Reshaping a minibinder for a Streptomyces DUF4254 protein

Our target is a DUF4254 domain-containing protein from Streptomyces, or possibly one domain of it: MPFPRSPELLEPLNRLHANNSRQWDAEDRVRRAGDGQIPAIKREIDELNCRRHELIEQVDRIFDAVWGADQDVPPLTESIGSALDRLSVETLRIMHTEQLVEDDAGAVERVAILRRQRDDLVWSIAVACEDLASGRRRTPRPERMKLYGKPGR

Our starting design is a minibinder of 68 residues: MIPLNFIFAAIKGLWDNKSAKKEAAKLLKKVMKYYGASDEEIEEALEEVFGDDEYFDEYLEILEEDDD

Predicted complex (target, then binder):
Amino acid sequence: MPFPRSPELLEPLNRLHANNSRQWDAEDRVRRAGDGQIPAIKREIDELNCRRHELIEQVDRIFDAVWGADQDVPPLTESIGSALDRLSVETLRIMHTEQLVEDDAGAVERVAILRRQRDDLVWSIAVACEDLASGRRRTPRPERMKLYGKPGR
Amino acid sequence: MIPLNFIFAAIKGLWDNKSAKKEAAKLLKKVMKYYGASDEEIEEALEEVFGDDEYFDEYLEILEEDDD
Repeated sequence: MPFPRSPELLEPLNRLHANNSRQWDAEDRVRRAGDGQIPAIKREIDELNCRRHELIEQVDRIFDAVWGADQDVPPLTESIGSALDRLSVETLRIMHTEQLVEDDAGAVERVAILRRQRDDLVWSIAVACEDLASGRRRTPRPERMKLYGKPGR
Repeated sequence: MIPLNFIFAAIKGLWDNKSAKKEAAKLLKKVMKYYGASDEEIEEALEEVFGDDEYFDEYLEILEEDDD
């Protein structure tokens, strides 16, 4: 069955990107925070990290439903959700580094490097998706992070 | 190659200006050529991903570029 076009993937990807943007902002704030504010910001970062992993798994379920992990073929090196998460963060790095170009001559070279890395990552994701669609590869089996989680108090 | 168009359409919003979208279109063409796609198939993919974009005609010009 063909994978549905963008709506099913677009929504969780947008949520993931928004969550990554919030995490970027929180990590930036904690670097400038006074001692009294640091614990609350770190709790926010922890919550955003947890939500980030949940969103990655949500994206992965979309791909797993179509190209399930139990086929007898080699797996992808990483899940598509993980790769899309890295792409999301890479675009944030590009955006924030571009803001420095007027004040930092080194930022021009860093933007060029980041753009090349983004393009390589997009190509790698496209190849991974083609391998899934052709049946040459399967999705990797999920890590047991959620089932292994420490008991909280 | 259905996943290619799907992926580029899904991440299109991450390229938020004309220059970045033109680079994304070049990357789509490059990946499709790697898989042996014809110029017609590439044009159809560009239309599917970028066809509603104000500058679509400029992105189509990549099909006329020498890709050596």

The site is mostly helical. The target offers a hydrophobic surface that includes Leu9, Leu13, Leu84, Leu87, Val122 and Trp123, along with charged residues such as Arg5, Arg118, Asp119 and Glu130. The binder meets it mainly with its first two helices. Nothing here is measured: every structure and every effect on binding is a computational prediction. Each candidate carries one or more mutations in the binder and is compared with the incumbent, the best design so far.

We begin with Tyr35→Trp, in the second helix, where the tyrosine rests against the target's Glu130. The mutation is predicted to impair binding, and we set it aside. No reliable pose emerges, so we can only suppose that the larger ring fits poorly or that the hydroxyl is missed.

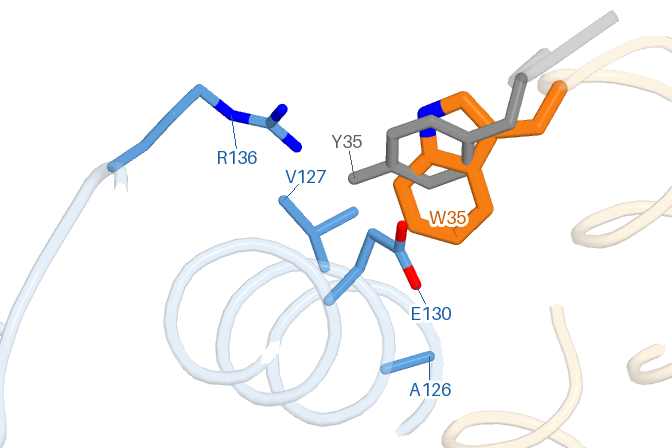
Tyr35→Trp near the target's Val127, Glu130 and Arg136, with the old side chain gray, the new one orange and target residues blue. Only one of the repeated predictions is pictured each time, with dashes for its possible hydrogen bonds; the text counts only contacts that most of the models share.

The next candidate combines Pro3→Asn, Phe6→Leu and Lys30→Val. Pro3, in the opening loop, touches the target's Cys129 and Ala133. Phe6, in the first helix, lies against target residues Phe3 through Ser6 and Leu9, while Lys30, in the second, leans on the target's Trp123. Together the mutations are predicted to be harmless but no help, and the incumbent stays. Asn3 only grazes the target's Phe3, Leu6 packs against that same ring, and Val30 keeps the contact with Trp123. The thinner packing has no evident cost, which the contacts do not explain.

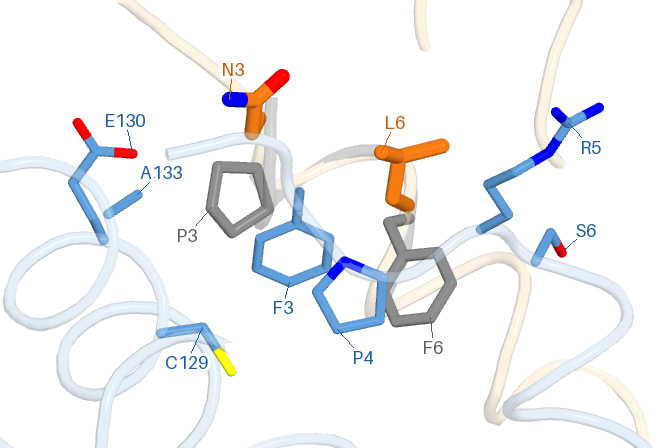
Phe6→Leu and Pro3→Asn, with the target's Phe3 through Ser6, Cys129 and Ala133.

Now take Met1→Leu, Gly13→Ser and Trp15→Gln. Met1 touches the target's Glu130, Gly13 in the first helix has no steady partner, and Trp15, in the following loop, covers the target's Arg118 and Val122. Predicted affinity rises, and all three mutations enter the new incumbent. Leu1 makes no lasting contact, Ser13 brushes the target's Leu10 and Asn14, and Gln15 lightly meets its Leu87, Thr91 and Arg118. The binder's Pro3 also gains the target's Phe3. Serine may steady the helix better than glycine, but we cannot credit any one mutation.

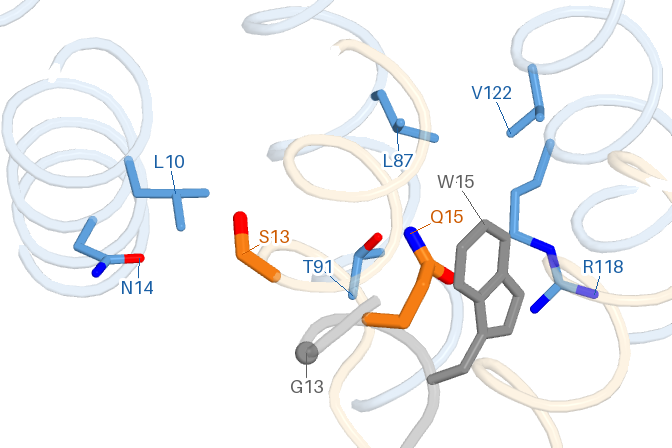
Trp15→Gln and Gly13→Ser, with the target's Leu10, Asn14, Leu87, Thr91, Arg118 and Val122.

Then come Ala10→Glu, Leu14→Asn and Lys30→Leu. In the first helix, Ala10 touches the target's Leu9, and Leu14 sits against its His17, Leu84 and Leu87. Lys30 still lies on the target's Trp123. This combination is predicted to be very harmful and is dropped. The binder has no dependable placement. Putting polar groups against the target's leucines is a plausible cause, though this candidate cannot separate the mutations.

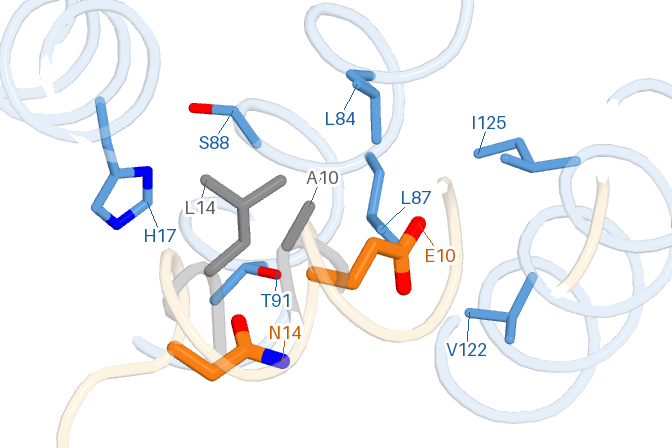
Leu14→Asn and Ala10→Glu overlaid on the incumbent's pose, with the target's His17, Leu84, Leu87 and Val122.

With Tyr35→Ile we return to the tyrosine beside the target's Glu130. Predicted affinity falls sharply, so tyrosine stays. Again the pose is uncertain. Since neither a larger ring nor a branched aliphatic group stands in for it, the position may need tyrosine's particular shape or its hydroxyl.

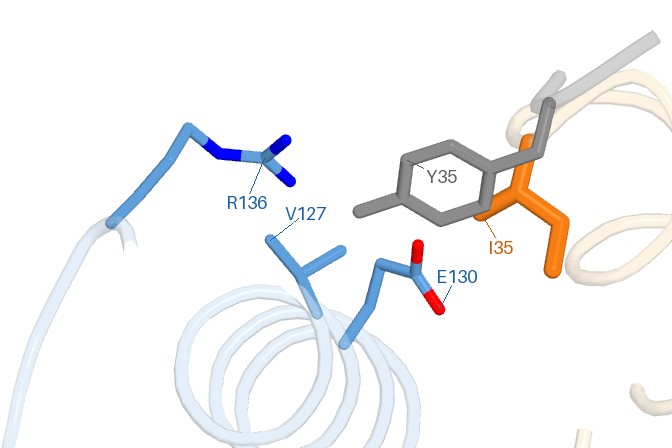
Tyr35→Ile, with the target's Val127, Glu130 and Arg136.

Leu14→His changes only the leucine that meets the target's His17, Leu84 and Leu87. It is predicted to be harmful, and we keep leucine. His14 retains His17 and forms a hydrogen bond with the target's Asn14, but leaves both leucines. The whole binder shifts, and its Phe6 picks up the target's Leu84 and Cys129 while losing Pro4. A new hydrogen bond apparently does not repay the lost hydrophobic fit.

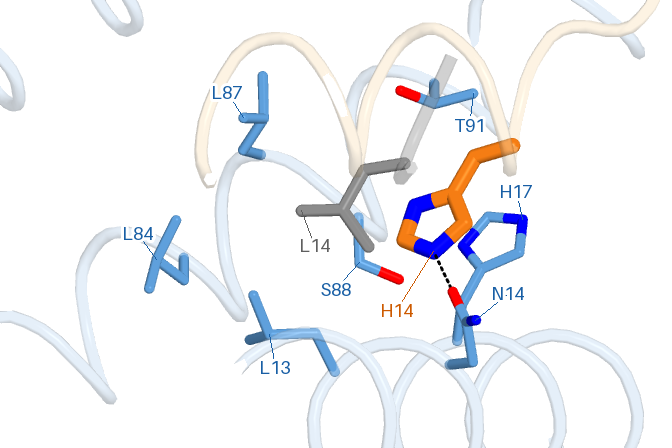
Leu14→His, with the target's Asn14, His17, Leu84 and Leu87.

Ala10→Ser adds a hydroxyl to the small side chain touching the target's Leu9. This is predicted to impair binding severely, and alanine remains. Ser10 makes only glancing contact with the target's Leu10 and Leu13. Although the binder's Gln15 gains a hydrogen bond to Arg118, its Pro3 and Ile7 lose the target's Ala133 and Leu84, respectively. A hydroxyl among leucines probably gives up water without finding a partner.

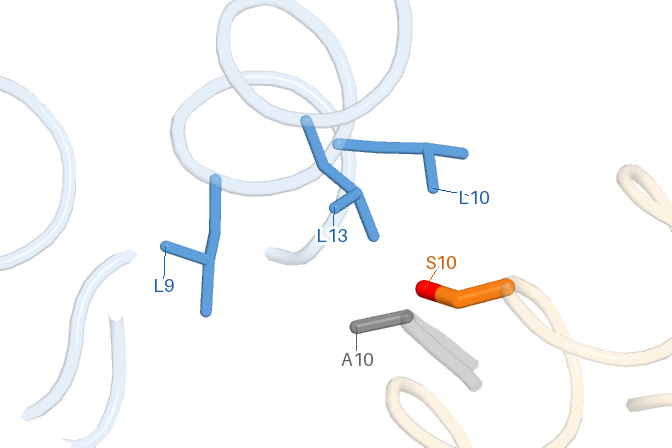
Ala10→Ser, with the target's Leu9, Leu10 and Leu13.

Consider Phe6→Leu, Ile7→Val and Gln15→Glu together. Phe6 now contacts the target's Pro4 through Ser6, Leu9 and Phe63. Its neighbor Ile7 reaches the target's Leu84, Ile125 and Cys129, and Gln15 skims Leu87, Thr91 and Arg118. Predicted affinity falls a long way, and none is kept. Leu6 holds just the target's Phe3 and Leu9, and Val7 no longer reaches Leu84. Glu15 packs against the target's Thr91 and forms a salt bridge with Arg118. Shrinking adjacent hydrophobic residues may cost more than that bridge returns, but Leu6 was tolerated in other company, so blame is uncertain.

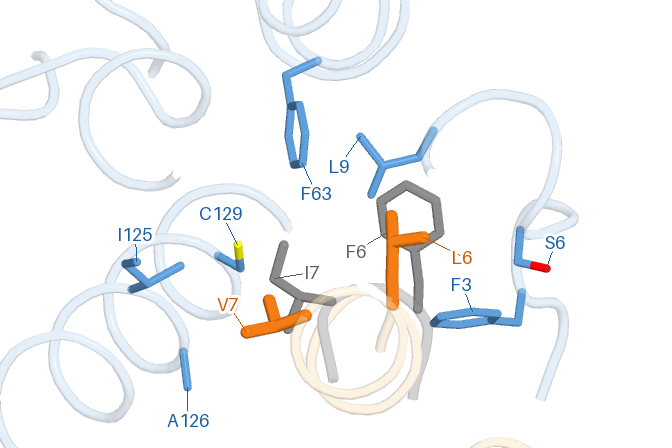
Phe6→Leu and Ile7→Val, with the target's Phe3, Leu9, Phe63, Ile125 and Cys129.

Leu14→Glu puts an acid in place of the leucine facing the target's His17, Leu84 and Leu87. The mutation is predicted to be strongly harmful and goes no further. There is no trustworthy pose to inspect. Burying a charge against leucines is costly, and the histidine result likewise suggests that this spot prefers a nonpolar side chain.

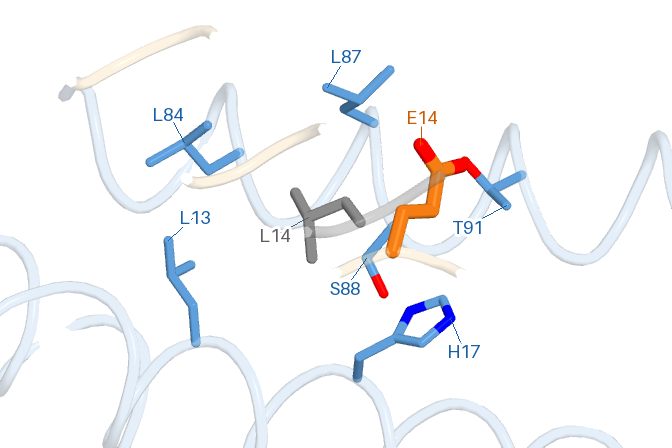
Leu14→Glu overlaid on the incumbent's pose, with the target's Leu13, His17, Leu84 and Leu87.

Next we see Ala10→Glu by itself, replacing the methyl group against the target's Leu9. Predicted affinity falls steeply, and the incumbent holds. No convincing pose is found. Taken with serine, this suggests that polarity is unwelcome here, and perhaps extra size too. This mutation alone could account for the earlier result with Asn14 and Leu30, which leaves those two unjudged.

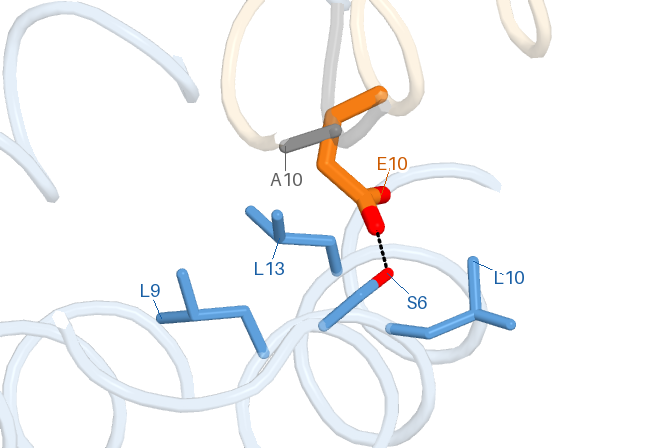
Ala10→Glu, with the target's Ser6, Leu9, Leu10 and Leu13.

Leu27→Ile, in the second helix, rearranges a side chain that touches the target's Asp119 and Val122. It is predicted to improve binding and joins the incumbent. Ile27 keeps both neighbors and adds the target's Trp123, while the binder's Phe6 picks up the target's Phe3. The size and chemistry are unchanged, so the likely gain is in shape, with branching nearer the backbone fitting this surface better.

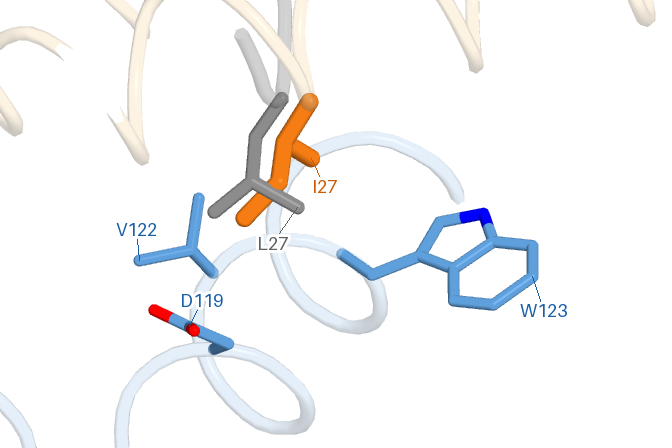
Leu27→Ile, with the target's Asp119, Val122 and Trp123.

Phe6→Tyr adds a hydroxyl to the ring lying against the target's Phe3 through Ser6, Leu9 and Phe63. Predicted affinity is about unchanged, so phenylalanine stays. Tyr6 keeps the target's Pro4 through Ser6 and Leu9 but loses both phenylalanines. This position seems to allow some variation among large, mostly nonpolar side chains.

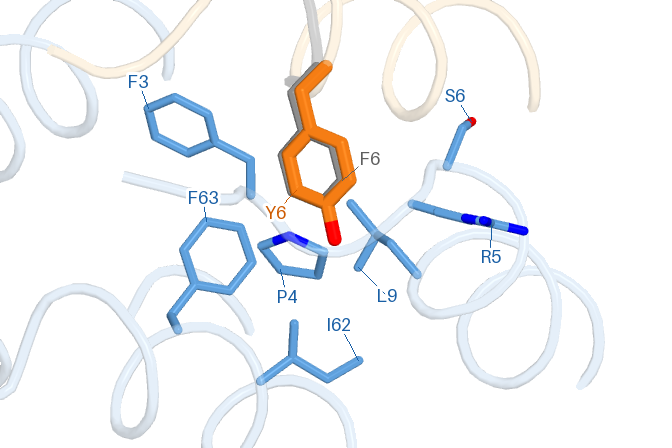
Phe6→Tyr, with the target's Phe3 through Ser6, Leu9 and Phe63.

The next candidate carries Leu1→His, Leu14→Val and Glu23→His. Leu1 grazes the target's Glu130. Leu14 now nestles among the target's Leu13, His17, Leu84, Leu87 and Ser88, with a backbone hydrogen bond to Thr91. Glu23, in the second helix, sits near the like charge of the target's Asp119. The set is predicted to impair binding greatly and is discarded. His1 finds no steady partner, and His23 forms a hydrogen bond with Asp119. Val14 keeps the backbone bond but loses His17 and Leu84, and the binder's Ile7 loses Leu84 too. Valine may simply be too short, although the histidines could contribute.

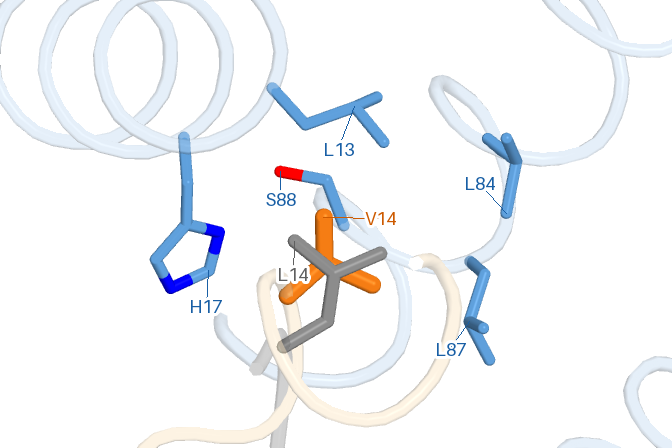
Leu14→Val, with the target's Leu13, His17, Leu84, Leu87 and Ser88.

Leu1→Met restores the original first residue, at a position in only faint contact with the target's Glu130. It is predicted to be harmless, without benefit, and is not adopted. Methionine touches Glu130 just as lightly, so the choice between them probably matters little at this loose end.

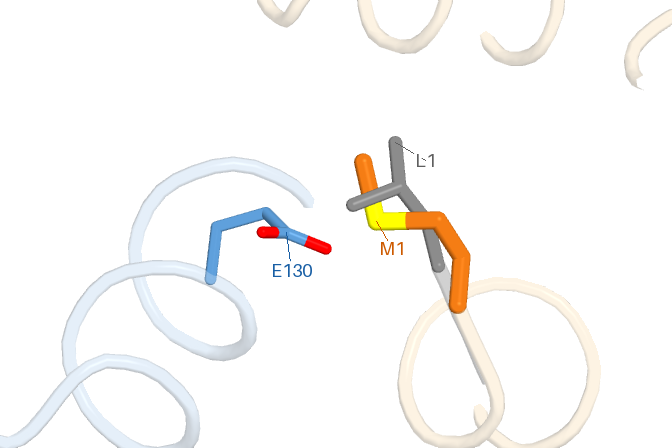
Leu1→Met, with the target's Glu130.

Now Leu1→Met appears with Lys18→Pro and Ala25→Ile. Leu1 is still at the fringe of the target's Glu130, and Lys18 and Ala25, both in the second helix, have no regular contact with the target. The combination is predicted to be helpful and becomes the incumbent. Met1 skims the target's Glu130 and Ala133, while Pro18 and Ile25 make no steady contact. Yet the pose shifts. The binder's Pro3 trades the target's Ala133 for Cys129, its Phe6 trades Pro4 for Ile80, its Leu4 leaves Ala126, and its Asn5 forms a hydrogen bond to the backbone of the target's Pro4. Since Met1 alone made no real difference, the other two may act through the binder's fold. Proline often suits the start of a helix, and isoleucine could alter internal packing, but neither is tested separately.

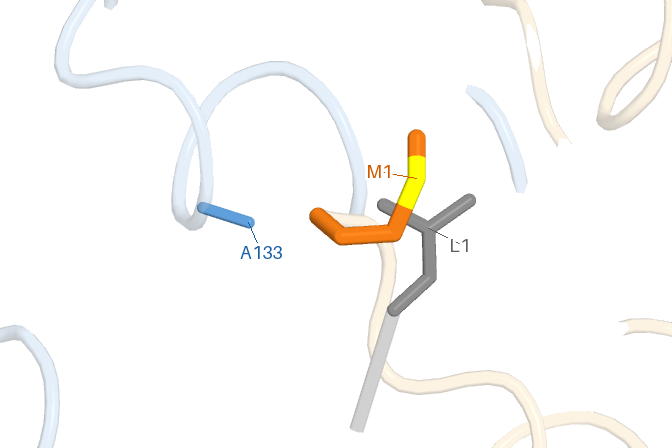
Leu1→Met beside the target's Ala133, with the earlier binder overlaid on this candidate's pose.

Ser13→Asp replaces a serine that now packs against the target's Leu13 and Asn14 and forms a hydrogen bond with the latter. Predicted affinity falls markedly, and serine is retained. Asp13 still touches Asn14 but loses the hydrogen bond and Leu13. The binder's Asn5 also loses its bond to the target's backbone, and its Phe6 leaves Ile80. A larger, charged group beside a leucine probably unsettles the seating of the first helix.

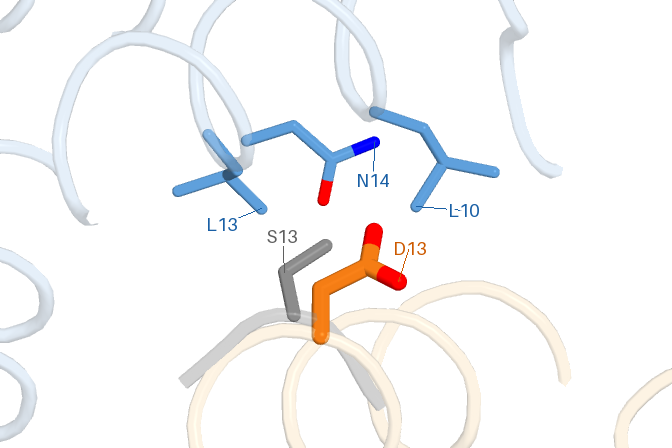
Ser13→Asp, with the target's Leu10, Leu13 and Asn14.

The best design overall therefore carries Gly13→Ser, Trp15→Gln, Lys18→Pro, Ala25→Ile and Leu27→Ile, with methionine back at the first position: MIPLNFIFAAIKSLQDNPSAKKEAIKILKKVMKYYGASDEEIEEALEEVFGDDEYFDEYLEILEEDDD

It is predicted to bind far better than the starting design, and its interface is modelled with confidence.

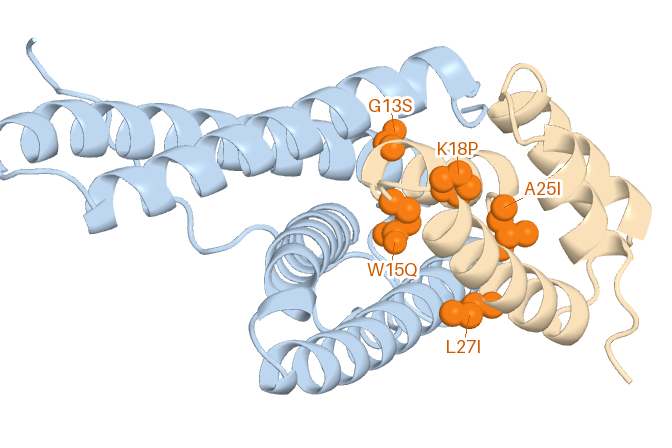
The final complex, with the target pale blue, the binder pale orange and side chains that differ from the start as orange spheres.

So what does this target want? The predictions favor a first helix with a well-filled hydrophobic face. The binder's Phe6 sits among the target's Phe3, Leu9, Phe63, Ile80 and Leu84, where tyrosine was tolerated in an earlier pose, and its Ile7 meets Ala126 and Cys129. Position 14 favors leucine against the target's His17, Leu84 and Leu87, and position 10 favors alanine over the polar alternatives tried. Position 13 suits a small, neutral hydrogen-bonding residue beside the target's Asn14.

On the second helix, the predictions favor isoleucine at position 27, against the target's Val122 and Trp123, and tyrosine at position 35, against Glu130. The final model also has salt bridges from the binder's Glu23 and Glu48 to the target's Arg118 and Arg5, respectively, though neither is tested alone. The predictions argue against polar side chains at positions 10 and 14, aspartate at 13, tryptophan or isoleucine at 35, and giving up hydrophobic packing for a new polar contact.